# A nanobody against Steinernema major sperm protein

This site on the major sperm protein of Steinernema poses a mixed chemical problem. A patch of beta strands interleaves lysines, a histidine and an aspartate with small and branched hydrophobic residues, and beside it a short helix runs into a loop. A binder has to cover the nonpolar surface while accommodating the charges scattered through it.

Target sequence: MTISLTAEPTQLDIQASGGSYEVLLTNTGSERLTFKVKCNNNAFYTFKPVFGIIGVGQQKKVEVTRLYGGVSTDKMAIHYLPAPIGVYDPAEPFKQAKTFGAMPSIVDVNITAGENAIKSPDVANQNSYVPTMYDKPV

Starting nanobody (VHH): QVQLVESGGGLVQPGRSLRLSCAASGYDVELYGSAWYRQAPGKQRELVASIFGDDSTYYADSVKGRFTISRDNGKNTVYLQMNSLKPEDTAVYYCNVGGRTYWGQGTQVTVSS

Predicted starting complex, target first:
Amino acid sequence: MTISLTAEPTQLDIQASGGSYEVLLTNTGSERLTFKVKCNNNAFYTFKPVFGIIGVGQQKKVEVTRLYGGVSTDKMAIHYLPAPIGVYDPAEPFKQAKTFGAMPSIVDVNITAGENAIKSPDVANQNSYVPTMYDKPV
Amino acid sequence: QVQLVESGGGLVQPGRSLRLSCAASGYDVELYGSAWYRQAPGKQRELVASIFGDDSTYYADSVKGRFTISRDNGKNTVYLQMNSLKPEDTAVYYCNVGGRTYWGQGTQVTVSS
């Protein structure tokens, strides 16, 4: 049994004043996966989606929204488990795992929320217009 | 860089108690949950107890009622209280955090008359 999930980036440098950011999850293993997003500072973040299913070789974007707050260093943890064929509720494998004491696997994303974040994650597009470079690259 | 420091193992007589500790650094035991495993000579490593982020717990049938897993989030430490120890509990006990990602080096528990 081989399960593997990667996140890109593994470090978010964001503005404490707020913003929207993305983390790309990739199922790099040989099994269909379910995932759940957790955070050690839920007062300042929302995640979309919080639960999901990712097929072998597929990717999912998780939107990370920071609410206005003070500077902080935080951690977003993506818990994941196999999702057998026929499972449609992403939460169900987590419930089943608890009945057997099985801990989910985890991939981390560190978050540093500062007041003067120097760079948007978007460096792909420098328009001659003002509209700016928040066009998201891939 | 997760570091796990296990302590509390030793040699004890049957019926006695031991308390194992696993101090974690670089890892938030509340966010990830934790577990204890054990491996006796000539046997496969087996799950003993788990504590999840929401404080729910799991115990293997062989230890229910005798062992208690707990944690202190302020000290970032996970405990295993082992009461009414039996010779069958003799094993190396391993702290596990982050699912199966981070392991301690193990601490020996020997229960012998």

All structures and outcomes here are predictions from a structural model and have not been verified by measurement. Residues are numbered sequentially along each chain, not by an antibody scheme. Substitutions are always in the binder, and each variant is built on, and compared with, the best design so far.

## CDR2 and the target's helix

The first variant combines S50G and F52Y. The binder's S50 lies against target G101 and hydrogen-bonds to its backbone, while F52 rests on target K98, G101, A102 and M103. With both substitutions, the binder is predicted to engage the target far less readily, and no reliable pose emerges. Glycine gives up the serine's hydroxyl, and tyrosine brings a hydroxyl to a largely nonpolar contact. Either could be responsible.

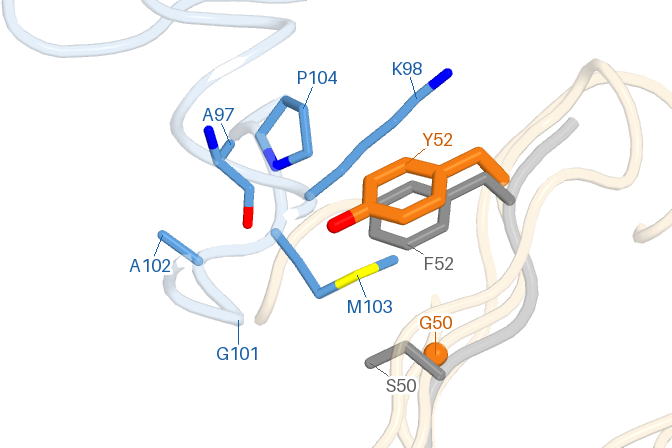
S50G and F52Y near target K98, G101, A102 and M103, with old side chains in gray, new ones in orange and target residues in blue. Throughout, dashed lines are the polar contacts of just the one model drawn; the discussion ignores those that don't recur across predictions.

Y58V replaces a CDR2 tyrosine that covers target T99, F100 and G101, where the helix ends. Predicted affinity goes down. The model cannot place this variant with confidence, but valine probably lacks the reach and flat face needed to span those residues.

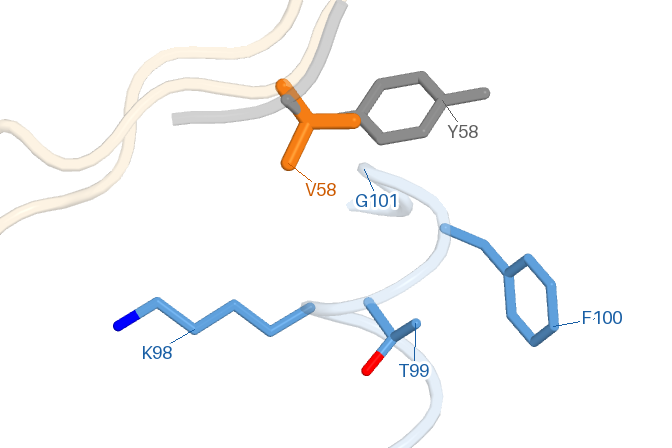
Y58V beside target T99, F100 and G101.

F52S changes only the ring that lies across target K98 and G101 to M103. Once it is made, the modelled interaction is severely undermined, and the binding geometry becomes uncertain. A small polar serine likely leaves bare the surface that phenylalanine covers.

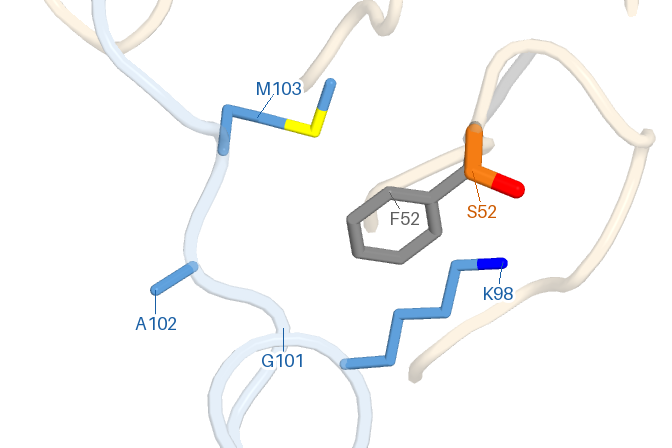
F52S, with the variant laid onto the earlier design's pose, near target K98, G101, A102 and M103.

## CDR3, CDR1 and the target's strands

T101Q alters a CDR3 threonine that has no consistent contact with the target. Here, predicted binding improves. The binder's new Q101 leans on target S105 and hydrogen-bonds to the backbone of I106. Glutamine's longer arm seems to carry a polar group to a strand backbone that threonine cannot reach. T101Q is carried forward.

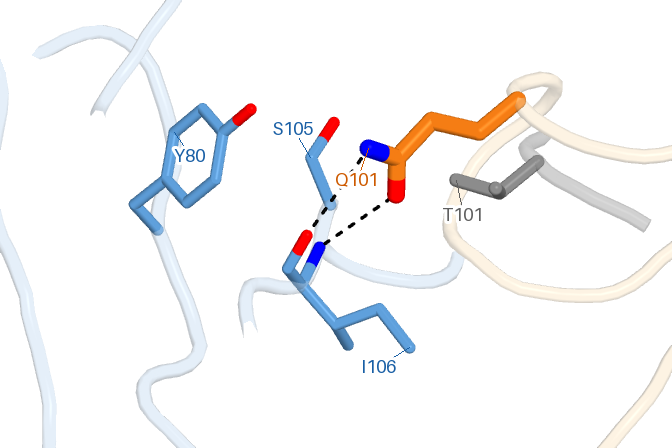
T101Q with target Y80, S105 and I106.

The next variant pairs Y27R with F52V. The binder's Y27, in CDR1, touches target I106, and F52 sits on the stretch from target K98 to M103. This binder is expected to bind much less readily, and it has no dependable pose. Valine may be too small to stand in for the ring, which would agree with F52S. However, arginine also puts a charge near a hydrophobic residue, and the two effects cannot be separated.

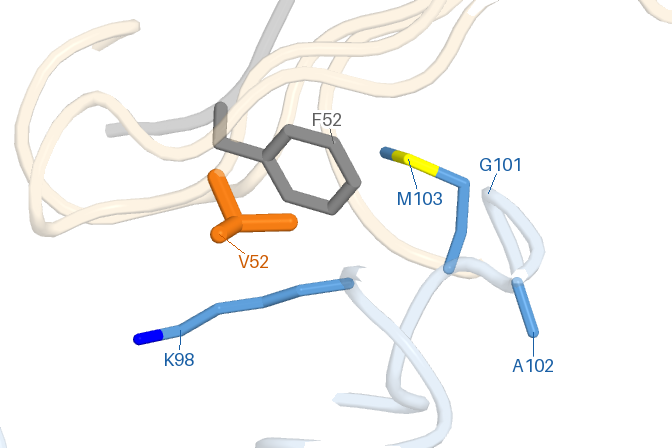
F52V among target K98, G101, A102 and M103.

G99I adds a side chain to a CDR3 glycine whose backbone hydrogen-bonds to that of target P104. Predicted affinity falls sharply. The isoleucine only grazes target I106, and the bond to P104 is gone. The binder's Q101 loses both its contacts, and F52 leaves target A102. New contacts appear, from binder A35 to target M103 and between the backbones of binder G98 and target I106, but they do not compensate. Glycine probably permits a close approach or a loop shape that a branched side chain disrupts.

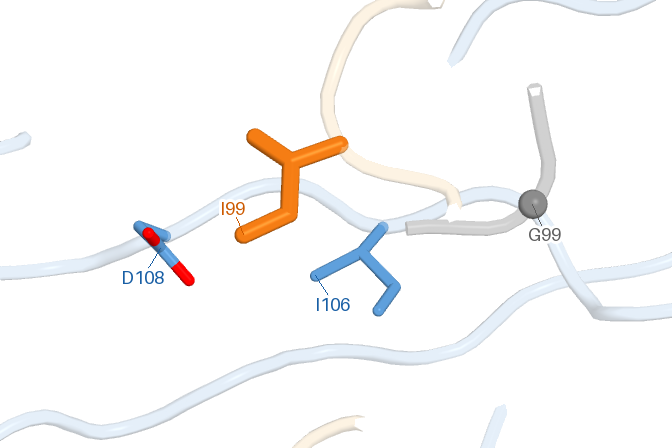
G99I, with the old binder laid onto the new pose, near target I106 and D108.

Y32T and G33N change adjacent CDR1 residues. Y32 spreads over target K75, A77, H79, I106 and D108 and hydrogen-bonds to D108, while G33 just brushes target M103. With the pair in place, the computed interaction is greatly weakened, and no trustworthy complex is found. Losing a broad aromatic contact is a plausible cause, and so is crowding from the asparagine.

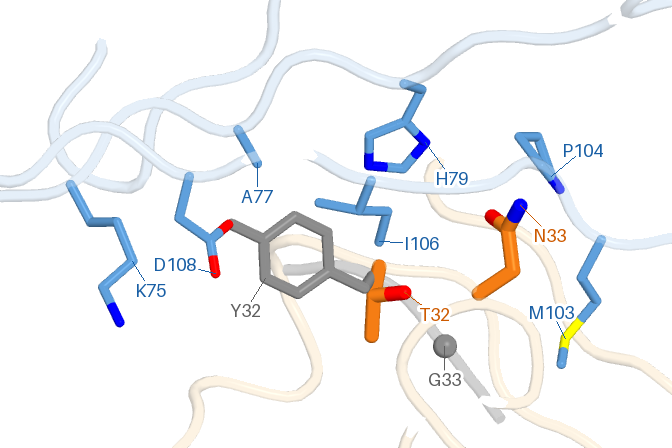
Y32T and G33N with target K75, A77, H79, M103, I106 and D108.

L31A comes together with Q101L. The binder's L31 nestles among target K38, C39, N40, K75 and A77 and makes a backbone hydrogen bond to K38, while Q101 holds target S105 and I106. Predicted binding deteriorates badly, leaving the pose unresolved. Alanine would fill less of the leucine's niche, and a leucine side chain cannot hydrogen-bond as glutamine does. The share due to each is unknown.

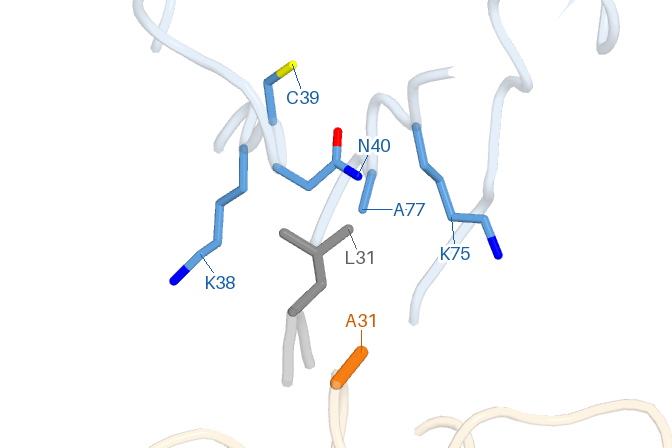
L31A among target K38, C39, N40, K75 and A77.

G98I replaces the binder's other CDR3 glycine, which lightly touches target P104, S105 and I106. The binder is now predicted to bind far less readily, and the model settles on no clear arrangement. A light contact need not mean spare room: this glycine may let the loop pass close to the strand, or bend in a way that isoleucine resists.

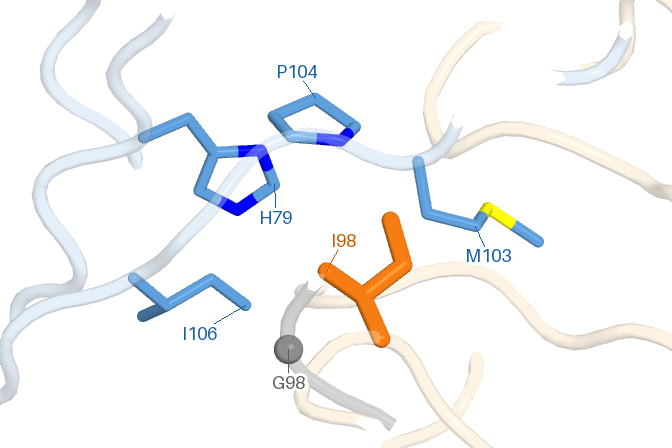
G98I near target H79, M103, P104 and I106.

## CDR2 and the target's lysines

D54Y is combined with Q101I. The binder's D54 forms a salt bridge with target K98, and Q101 contacts target S105 and the I106 backbone. Predicted affinity drops steeply, with no credible pose to inspect. Both substitutions take away a polar interaction. As with Q101L, the glutamine's contribution is confounded with a second change.

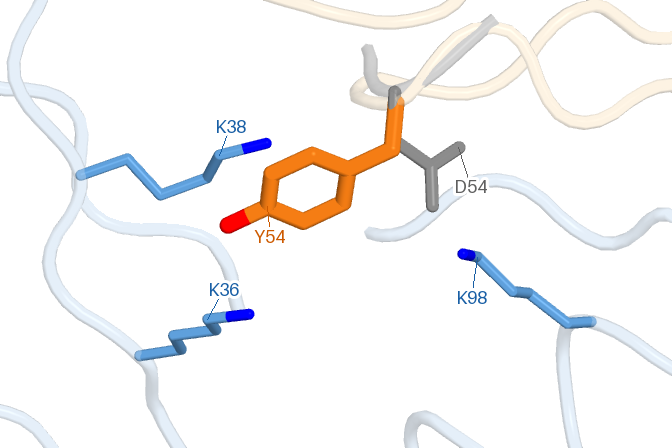
D54Y, with the variant laid onto the earlier design's pose, near target K36, K38 and K98.

Y58L puts an aliphatic side chain in place of the ring over target T99, F100 and G101. Once it is made, the modelled interaction is heavily undermined and the placement is in doubt. Neither valine nor the larger leucine replaces this tyrosine, so hydrophobicity alone seems insufficient. The flat ring, and perhaps its hydroxyl, likely matters.

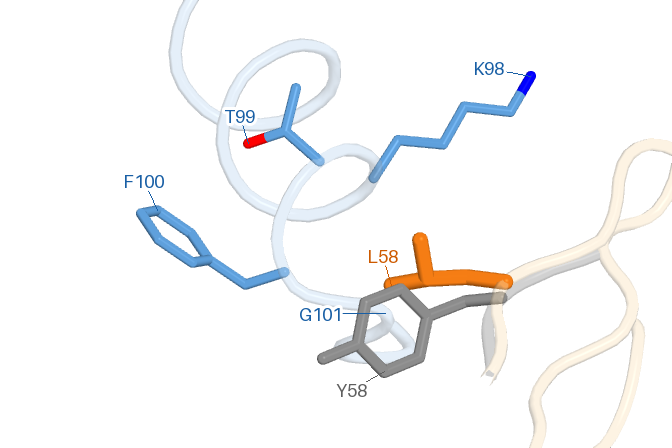
Y58L against target K98, T99, F100 and G101.

G53D introduces a carboxylate at a CDR2 glycine that only skims target K38. The result is better predicted binding. D53 forms salt bridges with target K36 and K38 and packs against K38 and H79. Elsewhere, binder L31 gains a backbone hydrogen bond to target H79, and binder Y102 meets target I106. The likely explanation is that one short acidic side chain can serve two lysines lying side by side on a strand. G53D is kept.

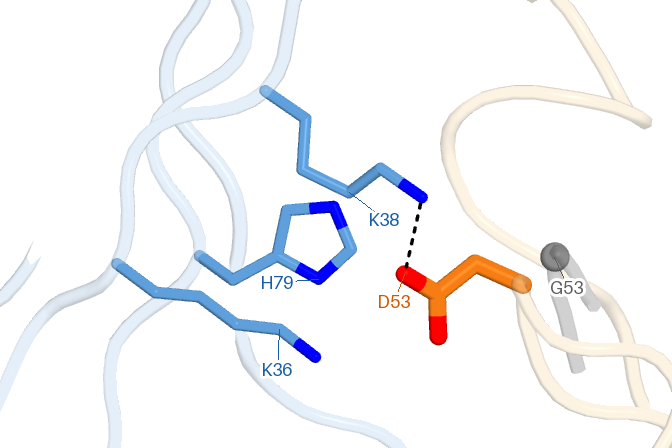
G53D with target K36, K38 and H79.

S56Y enlarges a CDR2 serine at the fringe of target K98. The binder is expected to bind about as before. The tyrosine does lie against K98, but covering more of a flexible lysine that already has partners apparently adds little. S56 stays.

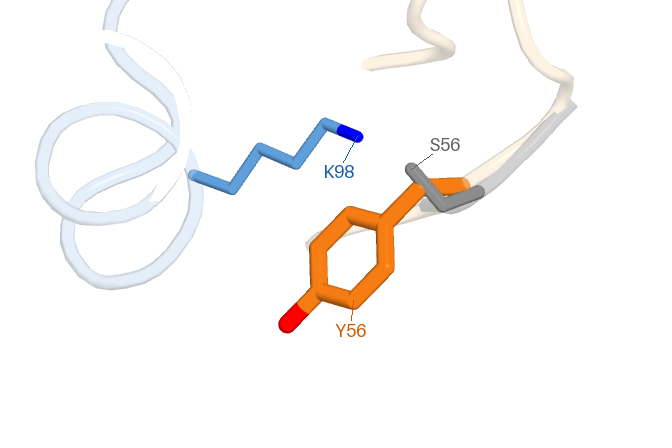
S56Y next to target K98.

## CDR1 and CDR3 around the strand face

Y32W arrives with R100E. The binder's Y32 now covers target A77, H79, I106 and D108 and hydrogen-bonds to D108, whereas R100 in CDR3 has no lasting target contact. Predicted affinity goes up. W32 retains the packing on I106 and D108 and the hydrogen bond but lets go of A77 and H79, and binder Y27 and Y102 both leave target I106. E100 makes no steady contact either, so the contacts do not explain the gain. The charge reversal might suit a lysine-rich site from a distance, though neither substitution is isolated. Both are carried forward.

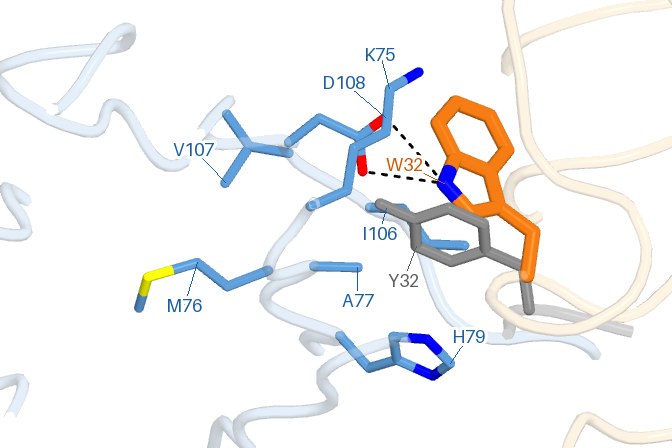
Y32W with target A77, H79, I106 and D108.

W32Y, together with S34G, restores the tyrosine. W32 sits on target I106 and D108, and the binder's S34 is in marginal contact with target M103. With these changes, the modelled interaction is about the same as in the best design so far. Y32 recovers target A77 and H79 and still bonds to D108, while G34 remains marginal. Binder S50 picks up target M103, and Y102 returns to I106. Either aromatic hydrogen-bond donor appears workable at position 32, although S34G could mask a difference. The design keeps W32 and S34.

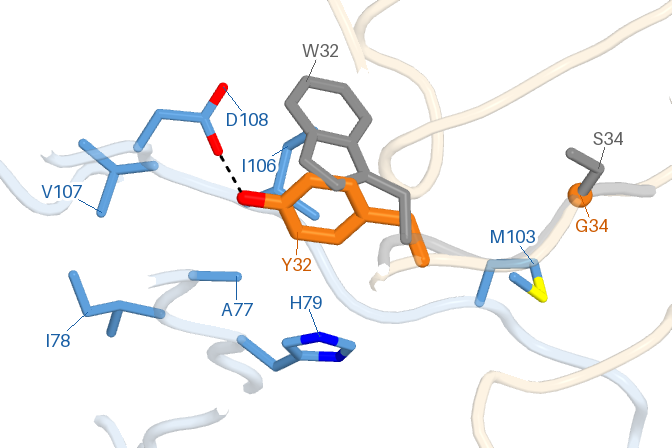
W32Y and S34G near target A77, H79, M103, I106 and D108.

G99T places a small polar side chain on the CDR3 glycine that bonds, backbone to backbone, with target P104. The prediction is that binding deteriorates. The binder's new threonine has no stable target contact, and Q101 again loses target S105 and I106. Isoleucine and threonine differ in polarity yet break the same contacts, which points to their shared branching, or to having any side chain here, as the problem.

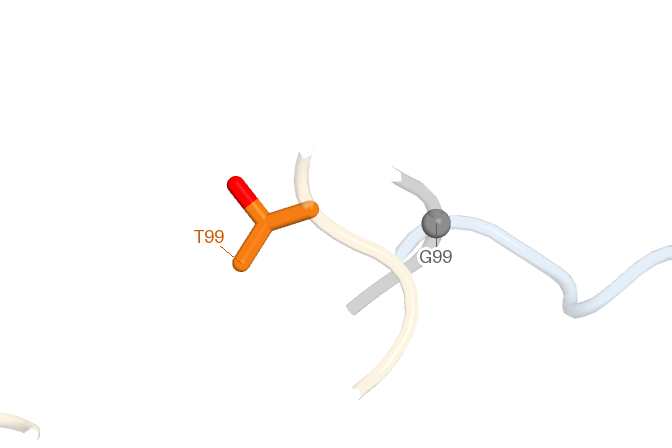
G99T, with the old binder laid onto the new pose and no target residue close enough to be drawn.

L31F enlarges the CDR1 leucine that sits among target K38, C39, N40, K75 and A77 and makes a backbone hydrogen bond to H79. The binder is predicted to bind much less readily. F31 still touches K38, C39, N40 and A77, but it exchanges K75 for M76, and the bond to H79 is lost. The rigid ring probably fits this niche poorly and displaces the CDR1 backbone.

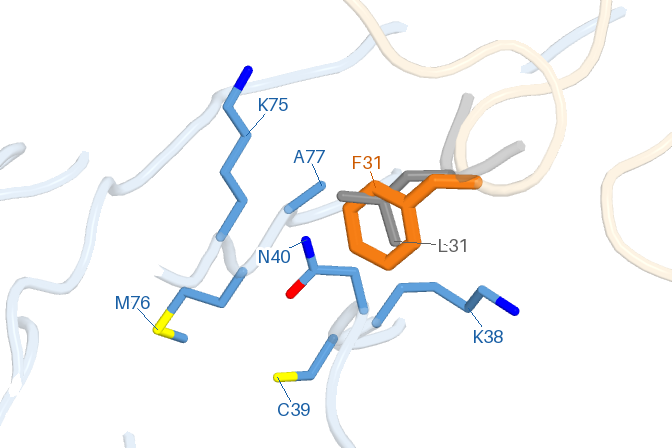
L31F among target K38, C39, N40, K75, M76 and A77.

## What this target wants

The best design overall carries Y32W, G53D, R100E and T101Q. It has a confidently modelled interface and is predicted to bind far better than the starting nanobody.

Final sequence: QVQLVESGGGLVQPGRSLRLSCAASGYDVELWGSAWYRQAPGKQRELVASIFDDDSTYYADSVKGRFTISRDNGKNTVYLQMNSLKPEDTAVYYCNVGGEQYWGQGTQVTVSS

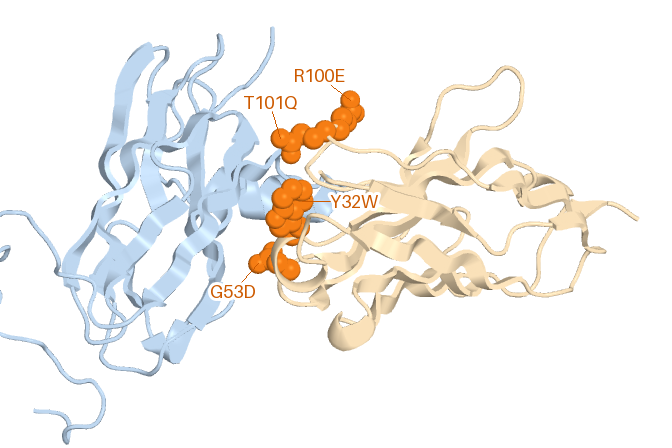
The final complex, with the target in pale blue, the binder in pale orange and the side chains that differ from the start as orange spheres.

Over the target's helix and loop, the predictions favor aromatic rings: binder F52 on target K98 and G101 to M103, and Y58 on target T99 to G101. Binder L47 and S50 also cover target G101, with S50 bonding to its backbone. On the strands, the predictions favor leucine at binder position 31, in the niche between target K38 and A77. Position 32 suits tryptophan or tyrosine, either of which can cover target I106 and donate a hydrogen bond to D108.

The polar contacts matter too. Aspartate at binder position 53, pairing with target K36 and K38, and glutamine at 101, reaching the target's I106 backbone, each improve predicted binding on their own. Binder D54 pairs with target K98, and S56 hydrogen-bonds to the same lysine in the final model. The evidence for keeping D54, like that for binder E100, comes only from combined substitutions.

The predictions argue against shrinking the rings at binder positions 52 and 58, putting phenylalanine at 31, or replacing the glycines at 98 and 99 with branched residues. They favor leaving that stretch of CDR3 compact, so that its backbone can meet target P104 and the binder's Q101 can reach the adjoining strand.